Mutations in a minibinder against F-box only protein 8

The target was F-box only protein 8 from Digenea.

Target sequence: MLRPQVLRGLVNLKDFRNYSLPNALRGLFTELPVQSSEPSASAFIHLLVGLFSERFTQCNPDLGITRDEIYLLCFSMIMLSVDLWSPSIKNKMSKREFIRNTRQVATTTSDEFLGNLYDNVYIVGHVVLIDCSGPPFRHSEVKAILVRNQPLSLPAF

Starting binder sequence: MSRRRRERVRRLREMPEGYYILYKFIDFFAEDFTEEQEEELYRIAKNGGPGALREVLRKIDEILS

A model of the two together, with the target as the first chain:
Amino acid sequence: MLRPQVLRGLVNLKDFRNYSLPNALRGLFTELPVQSSEPSASAFIHLLVGLFSERFTQCNPDLGITRDEIYLLCFSMIMLSVDLWSPSIKNKMSKREFIRNTRQVATTTSDEFLGNLYDNVYIVGHVVLIDCSGPPFRHSEVKAILVRNQPLSLPAF
Amino acid sequence: MSRRRRERVRRLREMPEGYYILYKFIDFFAEDFTEEQEEELYRIAKNGGPGALREVLRKIDEILS
């Protein structure tokens, strides 16, 4: 089992400068998979995404987006991934809906930044390792998806 | 469907549109919360305001740490 102080050290070694947020998150889940033996998958996901959000913000201070907002955006992209890639969801969230819903909570973000997040998830692919051919995801299924990790090709910069 | 599950579905259906993301975020962790903790988090989210995200995250960190 990976101890929190080891996990913090591993995340803090990453250099996220000039990475887009979705690509950085994809890389994180590829290199640091959530173990199914964790005492609580929710606690591990919370710790991992929290450490990531702190490090990503440190690497990209010019974005002007707070660590807490980066944290929420990570979960927003996970939920968007499930929504866009689940065949069982009929009324998928539009870019305009994503921006509107997210701006009201993450108030330092711009429409342009949020739209770019939506476009990245839509065009490049989801930010979690999921099987999108199955039924709609539930909360326990989202946690299970985050436990199982599968590499995605990252765009070259 | 359990009583708590039905209540969570109702909250999501009845919440103001602008708080959808924050409610979904709380719901992600809800099976790890007591009913009292869950109700407190939804109350903070419903009240909203500029500090709601930070307060929700602080509470979740206390619960899960």

Nothing was measured experimentally; all structures and effects on binding were predicted by computation.

The first step was the binder mutation F25→L, and predicted affinity rose sharply. From helix 2, the phenylalanine had rested against Y71, L72 and F75 on a target helix. Leucine kept Y71 and F75 but let go of L72, while binder Y20 gained contact with target N101 and binder I21 with target V105. A smaller side chain that was still hydrophobic may have let the helix settle more closely. The mutation was carried forward.

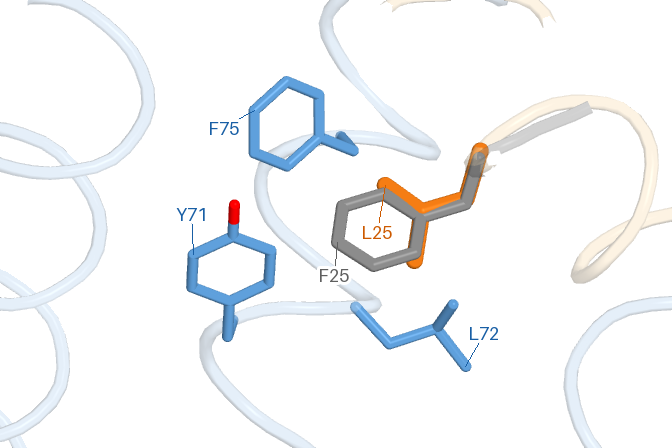
Binder mutation F25→L, with the old side chain in gray, the new one in orange and target residues Y71, L72 and F75 in blue. In every panel, a dashed line is a polar contact in that particular model; the discussion ignores those that don't recur across predictions.

With Y20→H, near the start of helix 2, predicted affinity fell steeply. The tyrosine had lain against target M93 and N101, whereas histidine found no lasting partner. The binder shifted, and its L64 lost contact with target A43. The smaller, more polar ring probably could not replace the packing surface of tyrosine, and Y20 was retained.

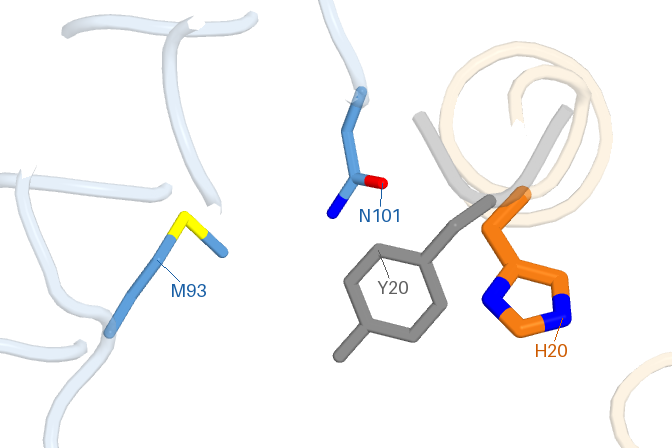
Binder mutation Y20→H beside target M93 and N101.

The neighboring mutation Y19→N left predicted affinity about the same. Asparagine gave up the tyrosine's contacts with target Q104 and V105, and binder L25 parted from target Y71. Unlike the ring at position 20, this one seemed to touch the target without contributing much. The mutation was not adopted.

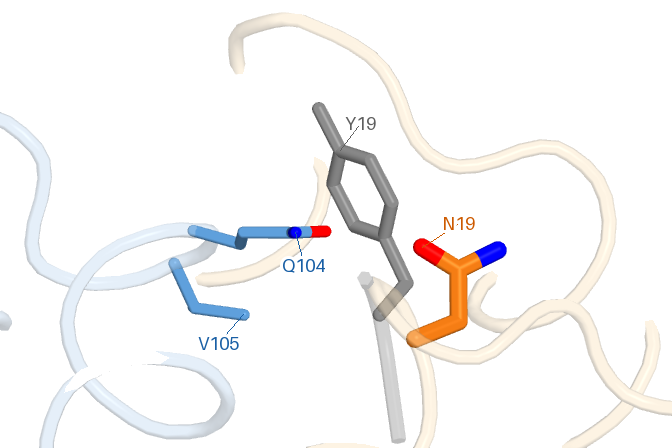
Binder mutation Y19→N with target Q104 and V105.

At the same position, Y19→F made no appreciable difference to predicted affinity. Phenylalanine, which lacks only the hydroxyl of tyrosine, stayed against target V105 but no longer reached Q104. Neither the hydroxyl nor the ring therefore appeared essential, and the best design so far kept its tyrosine.

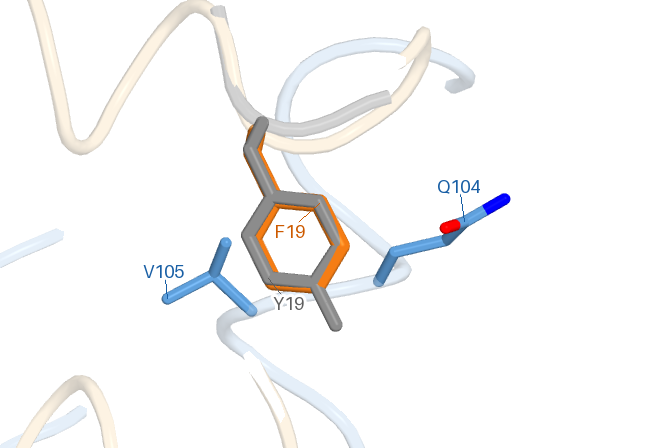
Binder mutation Y19→F with target Q104 and V105.

The next step combined F29→N and D32→H in helix 2, and predicted affinity fell far below that of the best design so far. F29 had packed against target S42, H46 and F75, and D32 had formed a hydrogen bond to S42. The variant could not be placed reliably on the target, so its contacts were unknown. Replacing a hydrophobic ring with a small amide was a plausible cause, but the effects of the two mutations could not be separated. Both were dropped.

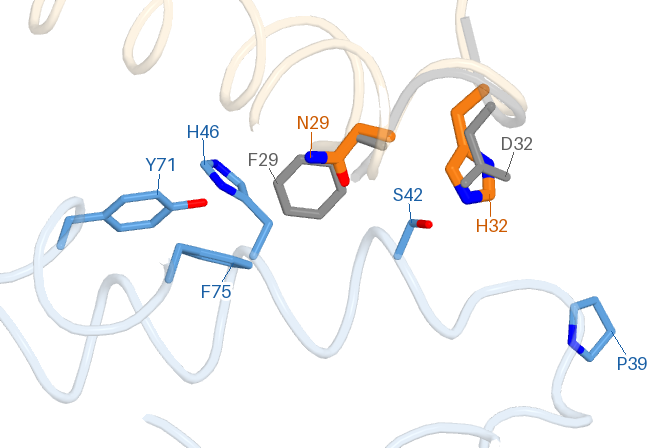
Binder mutations F29→N and D32→H, laid onto the earlier design's pose near target S42, H46 and F75.

Reversing a charge with E17→R, in the loop before helix 2, left predicted affinity level. Glutamate had packed against target R100 and formed a salt bridge with it, while arginine made no persistent contact. The binder also moved, separating its Y19, Y20 and F29 from target V105, M93 and F75, respectively. Salt bridges open to water often contribute little, although the contacts did not explain why the other losses were tolerated. E17 stayed.

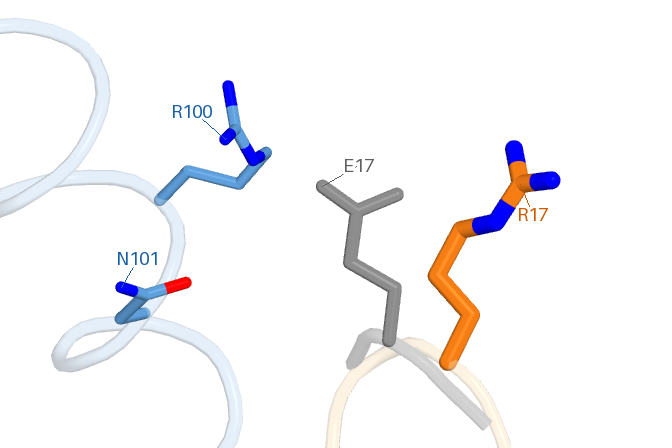
Binder mutation E17→R near target R100 and N101.

When F28→E and A30→P were made together in helix 2, predicted affinity fell heavily. F28 had covered target I45 and F75, A30 had had no regular partner, and the variant yielded no trustworthy binding geometry. A carboxylate is poorly suited to a hydrophobic patch, and proline disrupts the backbone hydrogen bonding of a helix. Either could have done the damage, and neither was kept.

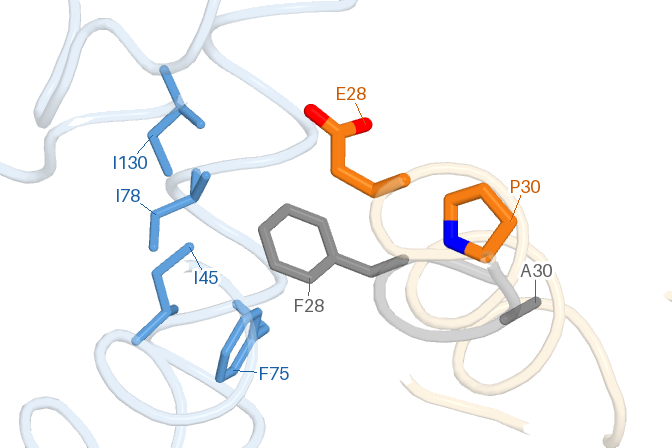
Binder mutations F28→E and A30→P, laid onto the earlier design's pose with target I45, F75, I78 and I130.

Pairing I21→L with F28→I brought a large fall in predicted affinity. Binder I21 had sat among target L72, S76, N101 and V105, with F28 farther along the same helical face against I45 and F75. No dependable model of the new complex emerged. Since both replacements were hydrophobic, side-chain shape or size probably mattered at one or both positions. The pair was discarded.

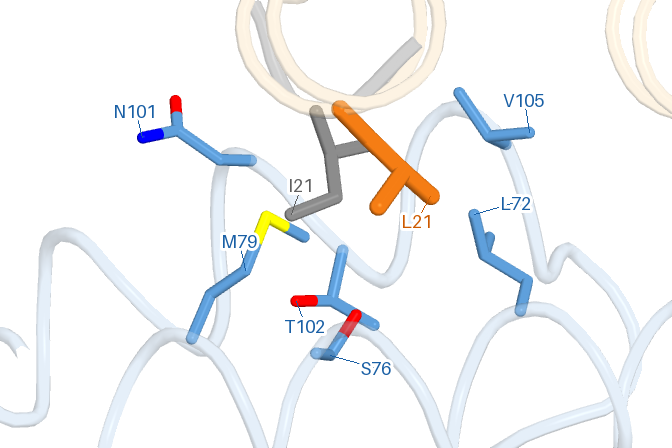
Binder mutation I21→L, laid onto the earlier design's pose among target L72, S76, N101 and V105.

After Y19→M and L53→E, predicted affinity was essentially unchanged. Methionine lost the tyrosine's contacts with target Q104 and V105. In helix 4, the new glutamate still touched target L72 and V105 but left D68 and E69, as might be expected of like charges. Other contacts were exchanged: binder L57 gained target L72 as binder I21 lost it, for example, and binder D32 found a hydrogen bond to target S40. Gains and losses may have balanced, and neither mutation was taken forward.

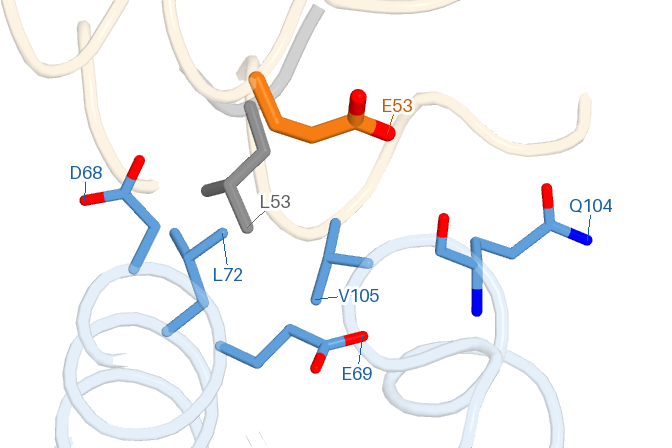
Binder mutation L53→E with target D68, E69, L72 and V105.

The following step introduced F29→L and D32→E, and predicted affinity rose. Leucine preserved the packing against target S42 and H46 but did not reach F75. The longer acid at position 32 traded a hydrogen bond to target S42 for one to S40 and also leaned on A43. Meanwhile binder I21 and K24 gained target F75 and binder F28 gained S42, although binder L64 lost A43. Compared with the earlier asparagine and histidine, this pair preserved both hydrophobic packing and an acidic hydrogen-bond acceptor, which may explain the difference. Neither mutation could be credited alone, and both joined F25→L in the best design so far.

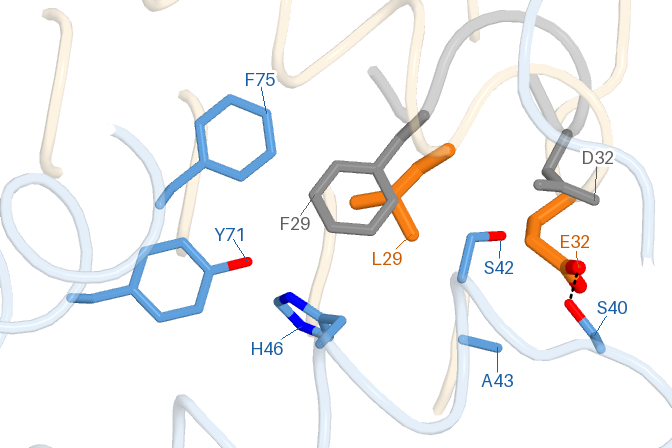
Binder mutations F29→L and D32→E with target S40, S42, A43, H46 and F75.

With F28→K and L57→M, predicted affinity fell sharply. F28 had lain against target S42, I45 and F75, and L57, in helix 4, against target D68 and Y71. The variant's position on the target was too uncertain to assign contacts. A charge in place of the ring seemed the likelier problem, though methionine could have contributed. Both mutations were set aside.

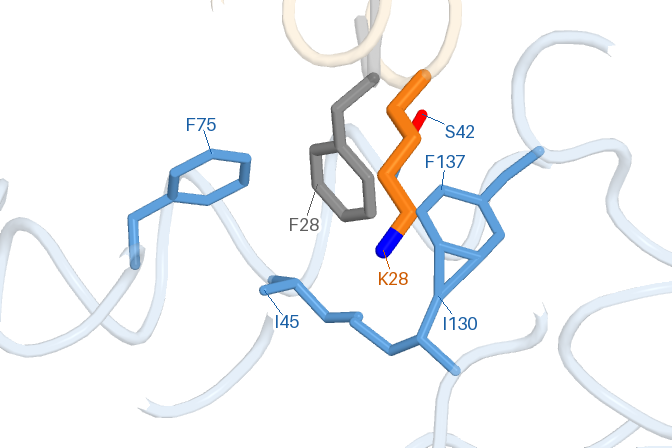
Binder mutation F28→K, laid onto the earlier design's pose near target S42, I45 and F75.

Lengthening an acid in helix 4 with D61→E had little effect on predicted affinity. Aspartate had been hydrogen-bonded to target H46, which glutamate only grazed. That bond was apparently of modest value, perhaps because water could satisfy both partners. D61 remained.

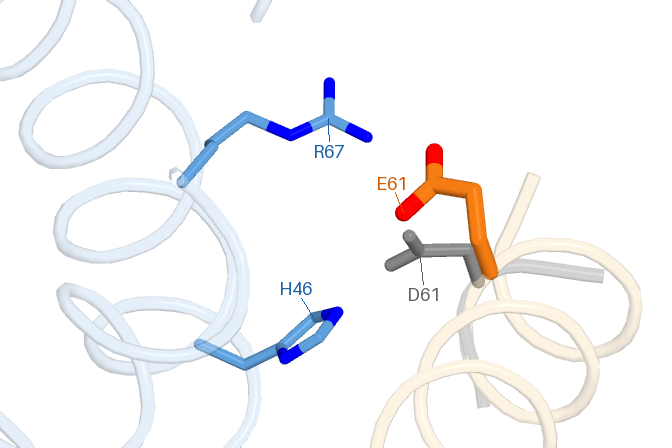
Binder mutation D61→E near target H46 and R67.

The mutation F28→Y was then made alone, and predicted affinity fell. Tyrosine kept the contacts with target S42 and F75 but exchanged I45 for M79. The added hydroxyl may have been awkward to accommodate on this largely nonpolar surface, drawing the ring away from I45. This step isolated a preference at position 28, and phenylalanine was retained.

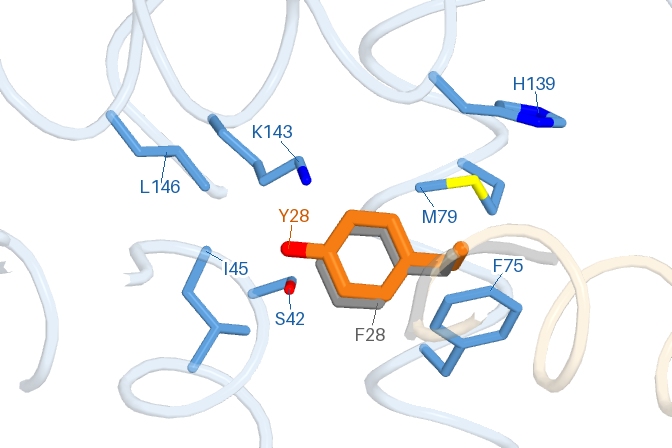
Binder mutation F28→Y with target S42, I45, F75 and M79.

Predicted affinity rose with M15→A, in the loop before helix 2. Neither methionine nor alanine made sustained contact with the target. Nearby, however, the backbone of binder G18 formed hydrogen bonds with the backbone of target R100 and Q104, and binder Y19 regained contact with Q104. The effect was presumably indirect, with the smaller side chain letting the loop lie differently, although the new contacts were not necessarily the source of the gain. A15 became part of the best design so far.

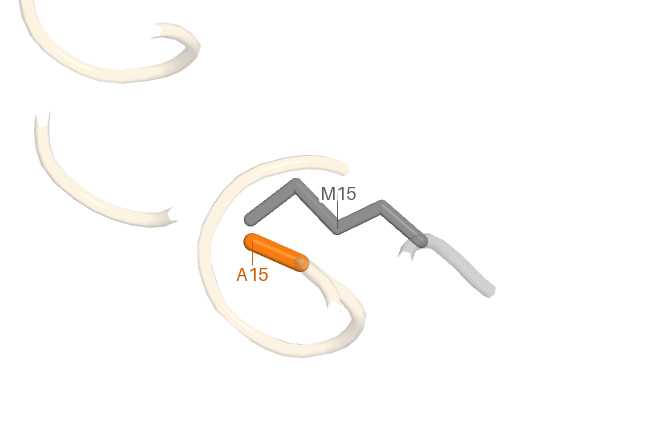
Binder mutation M15→A, with no target residue close enough to be drawn.

Combining L22→A with F28→Y caused a steep fall in predicted affinity. L22, in helix 2, had only brushed target V105, and alanine had no stable contact. The binder moved, and residue 28 left target S42, I45, F75, M79 and I145 for G9. The backbone bonds of binder G18 and the contact of Y19 with target Q104 disappeared too. F28→Y had already been unfavorable alone, and shortening L22 may also have removed support within the binder. Neither was kept.

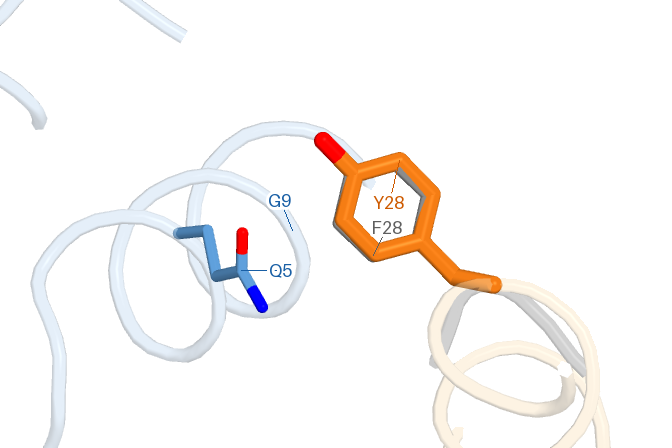
Binder mutation F28→Y near target Q5 and G9, with the old binder laid onto the new pose.

Predicted affinity held steady under E17→P and D61→T. Proline rested against target R100 as glutamate had, while threonine lost the hydrogen bond to target H46 and scarcely reached it. Binder L22 regained target V105, but the G18 backbone bonds and the contact of Y19 with target Q104 were lost. Those loop contacts thus seemed dispensable or replaceable, which left the benefit of A15 only partly explained. The design stayed as it was.

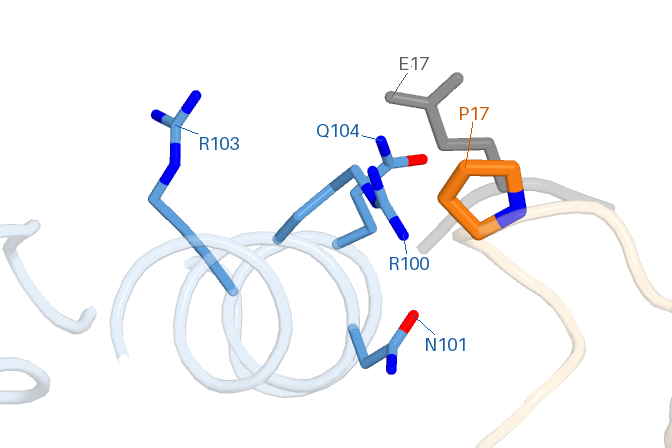
Binder mutation E17→P beside target R100, N101, R103 and Q104.

In helix 4, L53→I left predicted affinity much as before. Leucine had touched target D68, E69, L72 and V105, whereas isoleucine, which branches closer to the backbone, reached only V105. Binder I21 exchanged target L72, N101 and T102 for M79. Target E141 formed a salt bridge with binder K24 but also came near the like charge of binder D27. As with the earlier glutamate, position 53 appeared tolerant, possibly because contacts could rearrange around it. Leucine was retained.

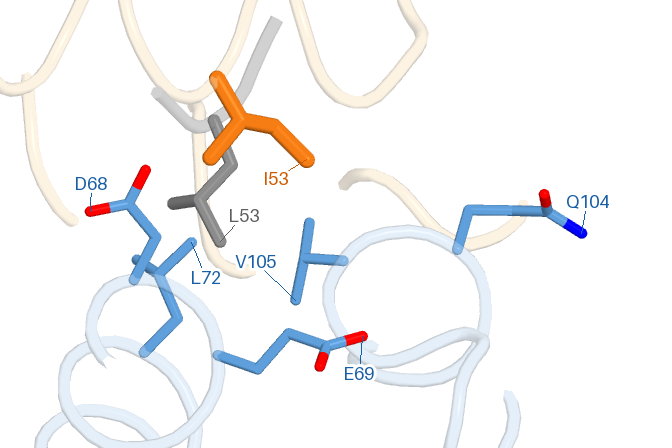
Binder mutation L53→I with target D68, E69, L72 and V105.

The charge reversal K24→E, in helix 2, made predicted affinity fall. Lysine had packed against target F75 and M79, and glutamate kept only F75. The long hydrocarbon stem of lysine probably served as a packing surface that the shorter acid could not match, though the charge itself may also have mattered. K24 stayed.

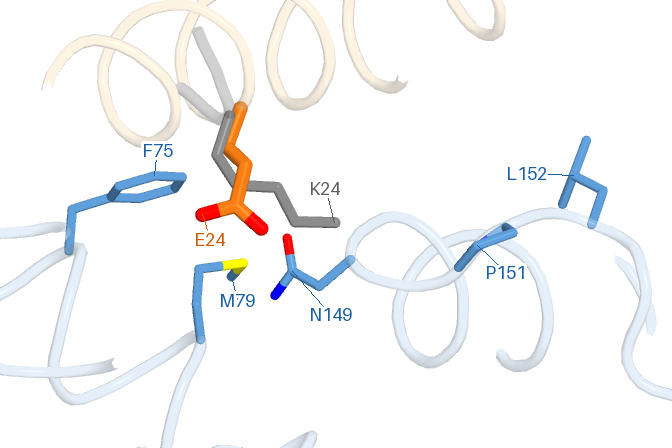
Binder mutation K24→E with target F75 and M79.

With K24→I and L25→Y together, predicted affinity fell a long way. K24 had lain along target F75 and M79, and L25 against Y71 and F75; the variant had no credible bound arrangement. A bulky ring at position 25 may have crowded the interface, in keeping with the earlier gain from leucine, but the loss of lysine could also have been responsible. Both mutations were rejected.

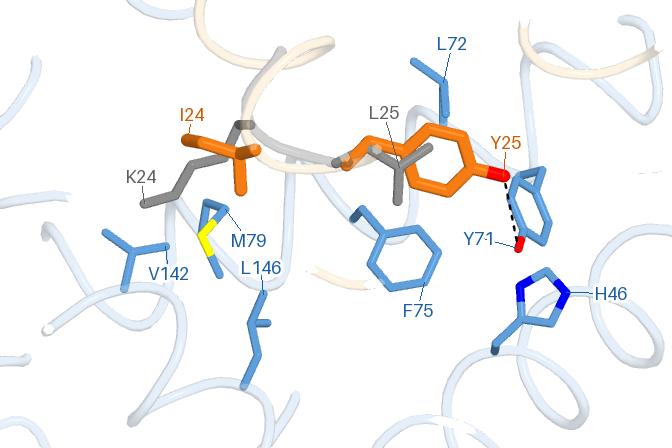
Binder mutations K24→I and L25→Y with target Y71, L72, F75 and M79.

The best design overall carried M15→A, F25→L, F29→L and D32→E. Its predicted affinity was far above that of the starting binder, and its interface was modelled with confidence.

Final binder sequence: MSRRRRERVRRLREAPEGYYILYKLIDFLAEEFTEEQEEELYRIAKNGGPGALREVLRKIDEILS

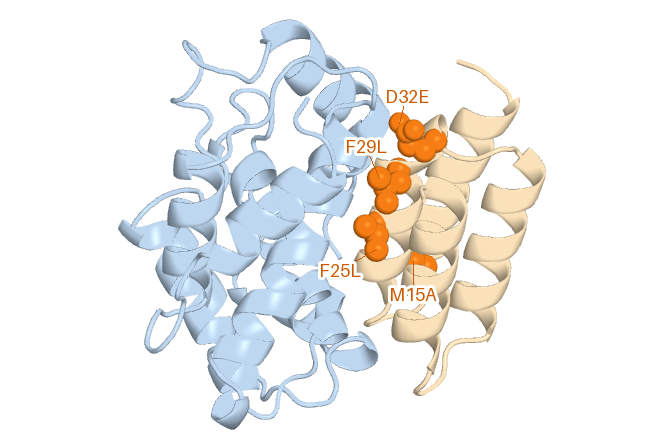
The whole final complex, with the target in pale blue, the binder in pale orange and the side chains that differ from the start as orange spheres.

The predictions favored a binder that laid a closely fitted, mostly hydrophobic face of helix 2 across target F75 and its surroundings. Binder I21, K24, L25 and F28 all met that ring. Position 25 did better with leucine than with phenylalanine, position 28 with phenylalanine than with tyrosine, and position 24 with lysine than with glutamate. Isoleucine at position 21 made broad contact, although it was never varied alone. At one end of this face, tyrosine at position 20 was strongly preferred to histidine beside target N101, and alanine was preferred to methionine at loop position 15. At the other, L29 and E32 were favored as a pair against target S40, S42, A43 and H46.

Binder positions 17, 19, 53 and 61 touched the target but tolerated the replacements tried, even when a salt bridge or hydrogen bond was lost. What the predictions argued against was disturbing the core of helix 2 with added polarity at position 28, an acid at 24 or a smaller polar ring at 20. On the weaker evidence of paired mutations, they also discouraged tyrosine at 25, asparagine at 29 with histidine at 32, proline within the helix, and reshaping I21 and F28 together, even with other hydrophobic residues.